Mutating an antibody Fv against toxin HigB-2

A tyrosine on one strand of toxin HigB-2, from Pirellulaceae, lies where both chains of this antibody Fv meet their target, with helices completing the site around it. The structures here are modeled rather than measured, so every effect on binding should be read as a prediction.

Target sequence: MDGDELLYFVYLDEFQDDWKSIYSDDSDELSLWALEMLIMSDPEGPPIVAGTGGLRKVRFAIAESDQGKSGGVRVCYAYFAEYHIILMMMAYPKNRKDNLSANDKAGIKKYLAITEKWLEQKSRRKPRG

Starting design: VH: QVQLQESGPGLVKPSETLSLTCAVSGYSISSLLDWGWIRQPPGKGLEWIGSIDVIGIPYYNPSLKSRVTISVDTSKNQFSLKLSSVTAADTAVYYCAGMYLRYRSVYNWGQGTLVTVSS VL: QSVLTQPPSVSAAPGQKVTISCSGSSSFVGLRGLSWYQQLPGTAPKRLIYDSSKRASGIPDRFSGSKSGTSATLGITGLQTGDEADYYCGTSGRFNGWVFGGGTKLEIK

Modelled complex:
């Protein structure tokens, strides 16, 4: 992939807090970079979680070794392919969070729909320079 | 050509809120870019204050996060900085900036405006 | 938290070459790429190099950038008195945070 077409990652506050709670040292930057590369390699690979309107969940277990091997980390993101945007929404250890409730899924669906609408409006005002 | 212009009071009293606006011309602030603020105390280096991304998520320097708000007014093609509870240490030239994350660069800088915090 | 380290100053004669280093406190910063900025006295910074090695529009090819591991280098050949300025490296790190090096004063002697 050409470096000029890299995906643009954006991070909800919840994701930022989640990541800091899971990776609490200098390894959080390297782990985040590794996660981003994993997603960039196949952003549409994980299937969309039913009822969410675009949420995808990927398993991330690239920890420096044995500390992360037992549970791994689940990362939830949305991919706005037309705009080359990855929205990082939440992360959690495998055994800490089982399922999204129907209310959670409906809320995510509304949020993603609103976000798509904003991106559509912004893209029709493209810069002249 | 994209142009960025800071505006706001050049003198702010201690404990008050520093408030600046950046007017963007030649480019829509609704574009798929980040917009942010960088400051430079006299004789010192550059310090990123914060930025706001294409979907409106703000990012702040952790050392300033409790005191900073960045917002966008798309109808005026402007974005703004508020820094609360200022002290003399906040005296600096404040630059607004257009940021292109894909290339790890601030692609365009405003001319800068000096804000002095003094009684 | 990543910190970008630059030498506080470098000097060289007109016509010579100089390099300015920028190194991260974390290897992650080096892997993401970075940019270089020139700040002439009394002016706003100007972008010279982006994405570690690409020249900004209008920047002459005597300015170059490279990256290896956790370190990046700005090279300036054919030094002119007008190159006397402060030079900063900068990048974005985790969660789209931005960081700048402390700056390097280039003196032309």

Numbering runs sequentially along each chain. Binder residues are marked VH or VL, and unmarked residues belong to the target. The tyrosine is Y11, which initially touches VH I57, VH Y59, VL F95 and VL N96. Each trial is compared with the reference, the best design up to that point.

1. What does VL G30L, in CDR-L1, do to the starting design? It comes out ahead in the prediction. Neither the glycine nor the leucine makes steady contact with the target, so the contacts do not explain the gain. Leucine allows fewer backbone conformations and may steady the loop, but that is an inference. VL L30 is carried forward.

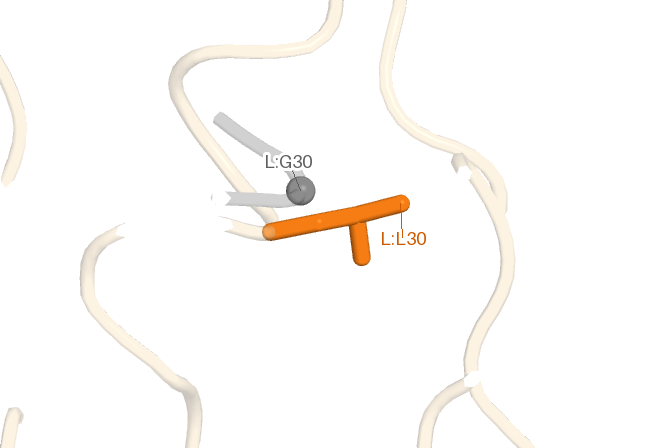
VL G30L has no target residue near enough to draw; close-ups show the old side chain in gray, the new one in orange and any target residues in blue. In every panel, a dashed line is a polar contact in that particular model; the text follows the consensus of the predictions, so the two can differ.

2. How does the reference respond to VH Y27R in CDR-H1 with VL F95Y in CDR-L3? The result is a predicted loss. VH position 27 trades packing on P127 for a salt bridge with D2. VL F95 sits among Y11, F15, Q16, W19, K20 and L32, whereas tyrosine keeps only Q16, K20 and L32 and hydrogen bonds to D28. The hydroxyl may draw the ring away from its aromatic neighbors, although either mutation could be responsible. Both are dropped.

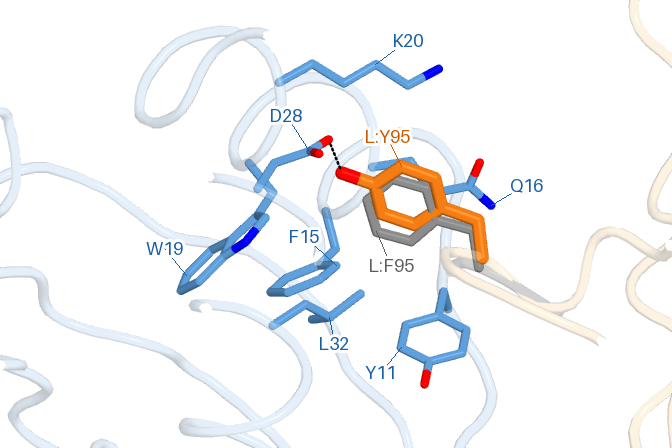
VL F95Y is shown with target Y11, F15, Q16, W19, K20, D28 and L32.

3. What follows from VH L33D, in CDR-H1? A predicted gain follows, and the mutation joins the reference. Neither residue touches the target steadily. Elsewhere, VL F28 picks up target L30, while VH V54 leaves Y8 and VH R102 leaves G3. These mixed changes offer no clear explanation, and an indirect effect on loop shape is only a possibility.

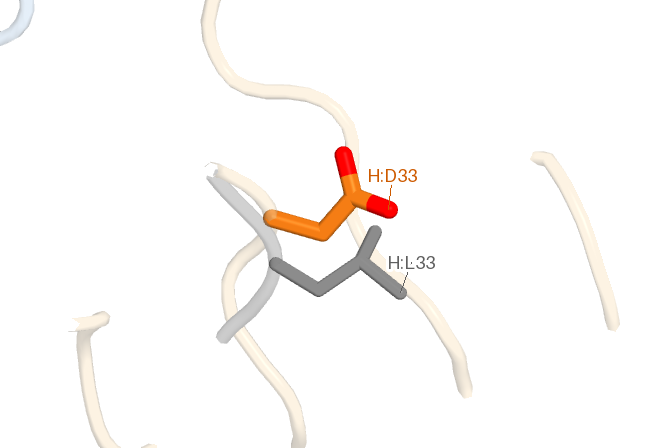
VH L33D is shown with no target residue close enough to draw.

4. How does VH S30W/Y59H fare together with VL F95N? It comes out far behind in the prediction. VH W30 packs on W118 and K122, where serine only grazed K122. However, VH H59 in CDR-H2 lacks the tyrosine's hydrogen bond to the Y11 backbone and scarcely reaches that residue, and the small, polar VL N95 retains only Q16. The pose shifts. Weakening the hold on Y11 from both chains is a plausible cause, though no single mutation is isolated. The reference stands.

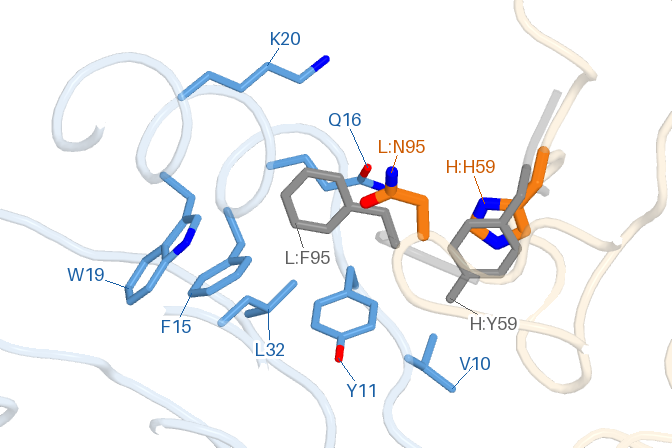
VL F95N and VH Y59H are shown with target Y11, F15, Q16, W19 and their neighbors.

5. What happens with VH V54I/G56D in CDR-H2 and VL R94K in CDR-L3? The prediction is about level, and none is kept. VH I54 adds packing on Y8 and I85 but loses valine's backbone hydrogen bond to W118. VH D56 reaches W118, which glycine did not. VL K94 preserves the salt bridge with D28 and sheds arginine's close approach to the like-charged K20. The effects may be small or may cancel, so extra contacts alone do not guarantee a gain.

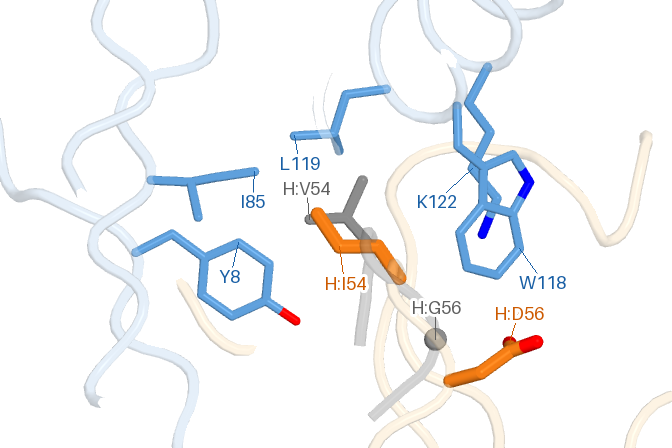
VH V54I/G56D is shown with target Y8, I85, W118, L119 and K122.

6. Where does VH I55L, in CDR-H2, leave the design? It finishes behind in the prediction, so isoleucine stays. VH I55 packs between the strand residues V10 and L87 and the helix residues T115 and L119. Leucine misses L87, and across the interface VL R32 stops packing on W33. The two isomers are similarly hydrophobic, which points to shape: isoleucine branches nearer the backbone and seems to fit this patch better.

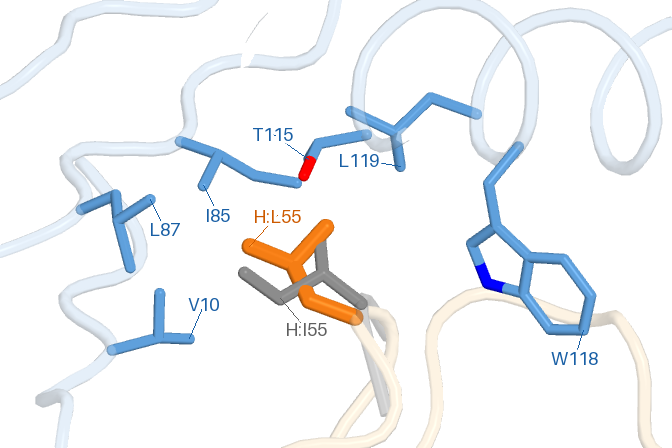
VH I55L is shown with target V10, I85, L87, T115, W118 and L119.

7. What is the effect of VH D53F/Y59I, both in CDR-H2? The predicted loss is large, and the pair is discarded. VH F53 packs on V10 as aspartate did, finding no new partner for its ring. VH I59 has no steady contact, giving up both the packing and the backbone hydrogen bond at Y11. The pose moves, and VH I57 also leaves Y11. As in trial 4, the tyrosine's reach and hydroxyl appear valuable, but the bulkier VH F53 could contribute too.

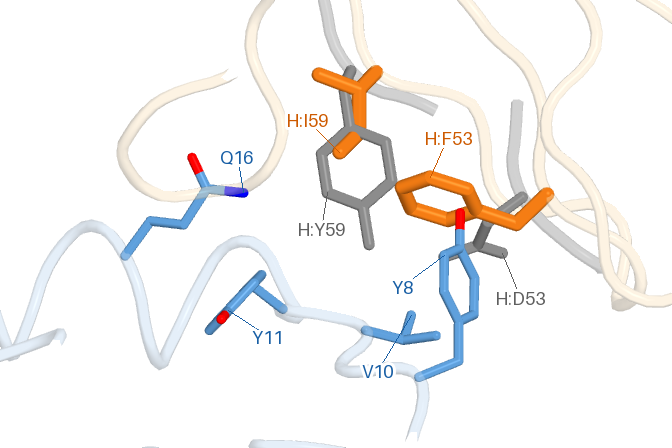
VH D53F/Y59I is shown with target Y8, V10, Y11 and Q16.

8. What does VL F95R do on its own? It falls far behind in the prediction and is not kept. The modeled complex has no reliable pose, so no new contacts can be assigned. Arginine would replace a nonpolar ring beside Y11, F15 and W19 with a positive charge close to K20, probably a poor match on both grounds. Here the loss can be tied to this position alone.

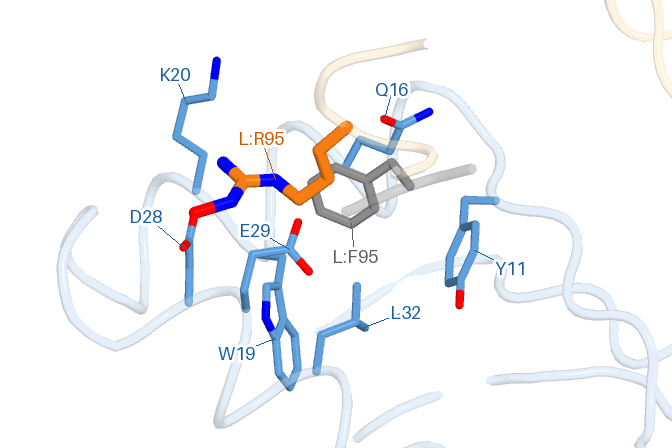
VL F95R is shown in an uncertain pose near target Y11, Q16, W19, K20 and L32.

9. How does VH S30G, in CDR-H1, compare with the reference? It makes essentially no predicted difference. Serine and glycine both just brush K122, which suggests that the serine side chain contributes little at this edge of the site. The reference is unchanged.

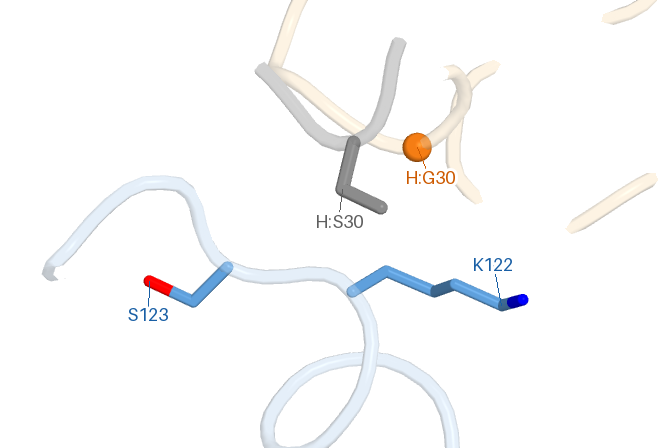
VH S30G is shown with target K122 and S123.

10. What comes of VL F95L? A large predicted loss results, and phenylalanine is retained. Leucine still packs on Q16, W19, K20 and L32 and reaches D28 and E29, but it loses Y11 and F15. The pose shifts, with VH I57 again leaving Y11. Hydrophobicity alone is apparently insufficient, and the pocket seems to need the breadth of a flat ring.

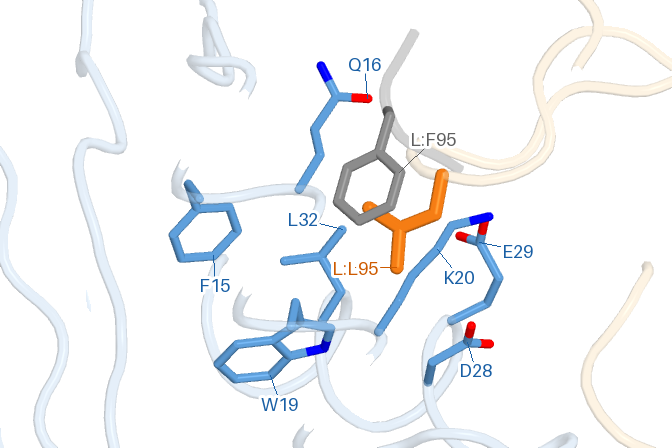
VL F95L is shown with target F15, Q16, W19, K20, D28, E29 and L32.

11. How does VH S30D/G56L/L101I, spread over the three VH loops, perform? It comes out ahead in the prediction and becomes the reference. VH D30 packs on K122, a complementary charge, although no salt bridge is seen. VH L56 packs on W118 and VH I101 on Y8, where their predecessors had no steady contact in the reference. VH I55 also reaches W118. Covering aromatic surface with aliphatic side chains plausibly helps, but the credit belongs to the set.

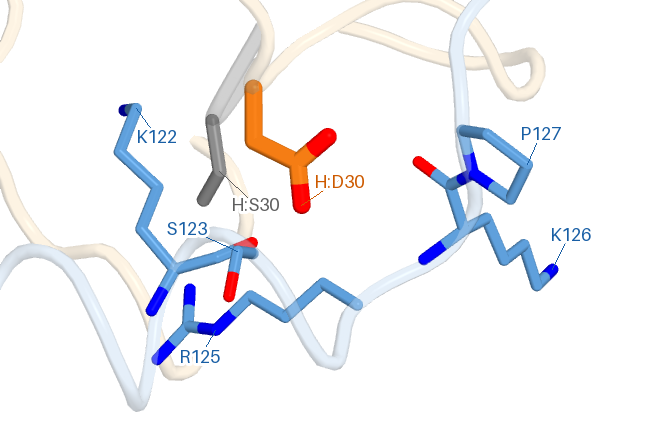
VH S30D is shown with target K122, S123, R125, K126 and P127.

12. What happens when VH I55L is paired with VH R104Y in CDR-H3? The pair gives a predicted loss and is set aside. VH L55 holds V10, T115, W118 and L119 but again misses L87. VH Y104 only skims W33, where arginine had no steady contact. Since VH I55L was unfavorable alone in trial 6, it is the likelier cause, and this trial says little about the tyrosine.

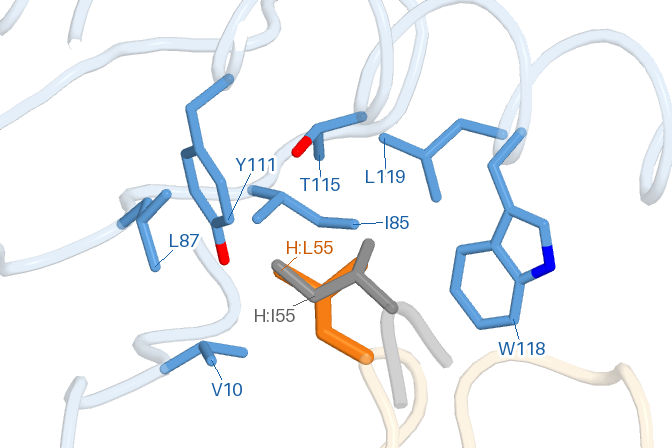
VH I55L is shown with target V10, L87, T115, W118, L119 and their neighbors.

13. What does VH D30Y/S31D in CDR-H1 do alongside VL F95Q? The combination lands far behind in the prediction, leaving the reference in place. VH Y30 adds packing on W118, while VH D31, like the serine, makes only glancing contacts around K122. VL Q95 keeps Y11, Q16 and W19 and hydrogen bonds to the Q16 backbone, but loses F15, K20 and L32. VL N96 also loses its hydrogen bond to the F9 backbone. An underfilled pocket fits the earlier results at VL position 95, though the VH mutations may share the blame.

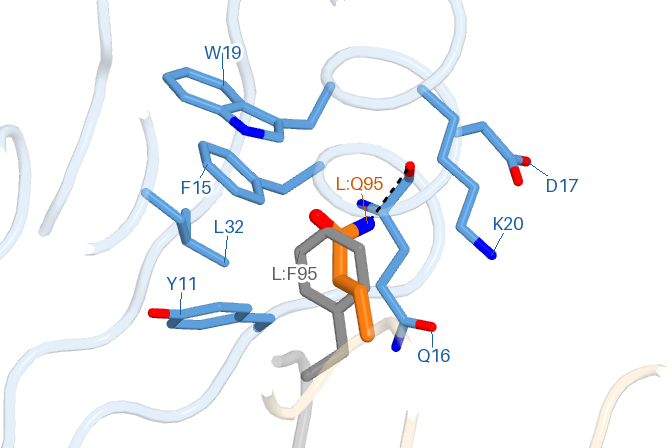
VL F95Q is shown with target Y11, F15, Q16, W19, K20 and L32.

14. How does VH R104Y fare with VL S92V in CDR-L3? This pair yields a predicted gain and is kept. VH Y104 now packs on L6, which arginine did not, while VL position 92 makes no steady contact before or after. VH R102 gains packing on L7 and Y8, and VH V54 a backbone hydrogen bond to Y8. A closer fit along this stretch may explain the gain, but neither mutation is isolated. VH I55 loses L87 here, so that contact is probably not the whole reason isoleucine is preferred.

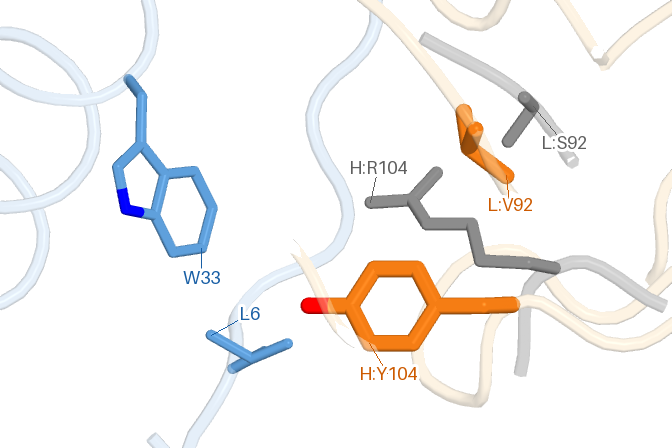
VH R104Y and VL S92V are shown with target L6 and W33.

The design from trial 14 is the best overall and comes out far ahead of the start in the prediction, with a confidently modeled interface. It carries VH S30D/L33D/G56L/L101I/R104Y and VL G30L/S92V.

Final design: VH: QVQLQESGPGLVKPSETLSLTCAVSGYSIDSLDDWGWIRQPPGKGLEWIGSIDVILIPYYNPSLKSRVTISVDTSKNQFSLKLSSVTAADTAVYYCAGMYIRYYSVYNWGQGTLVTVSS VL: QSVLTQPPSVSAAPGQKVTISCSGSSSFVLLRGLSWYQQLPGTAPKRLIYDSSKRASGIPDRFSGSKSGTSATLGITGLQTGDEADYYCGTVGRFNGWVFGGGTKLEIK

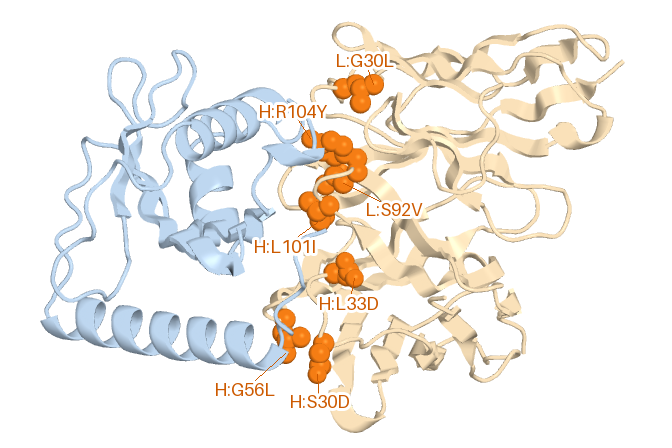
The final complex has the target in pale blue and the binder in pale orange, with side chains that differ from the start as orange spheres.

The predictions favor, most clearly, phenylalanine at VL 95, in the pocket lined by Y11, F15, Q16, W19, K20 and L32. Every design that replaces it falls behind, and leucine and arginine each do so alone. Next to it, the models favor keeping VH Y59 and VL N96 hydrogen bonded to the backbones of Y11 and F9, although VH Y59 is only ever changed in combination and VL N96 is untested.

On the hydrophobic face formed by V10, T115 and L119, the predictions prefer isoleucine to leucine at VH 55. The favored combinations also put aliphatic side chains on W118 and Y8 through VH L56 and VH I101, tyrosine on L6 through VH Y104, and aspartate beside K122 through VH D30. The acidic rim is met by basic residues in the final model, with VL R32 at E36, VL R94 at D26 and VL K54 at D2 and D4. Away from direct contact, VL L30 and VH D33 each bring a predicted gain.

What the predictions disfavor is giving up the ring in the pocket or loosening the hold on Y11. In these trials, new salt bridges, hydrogen bonds and aromatic packing at the edges never make up for either change.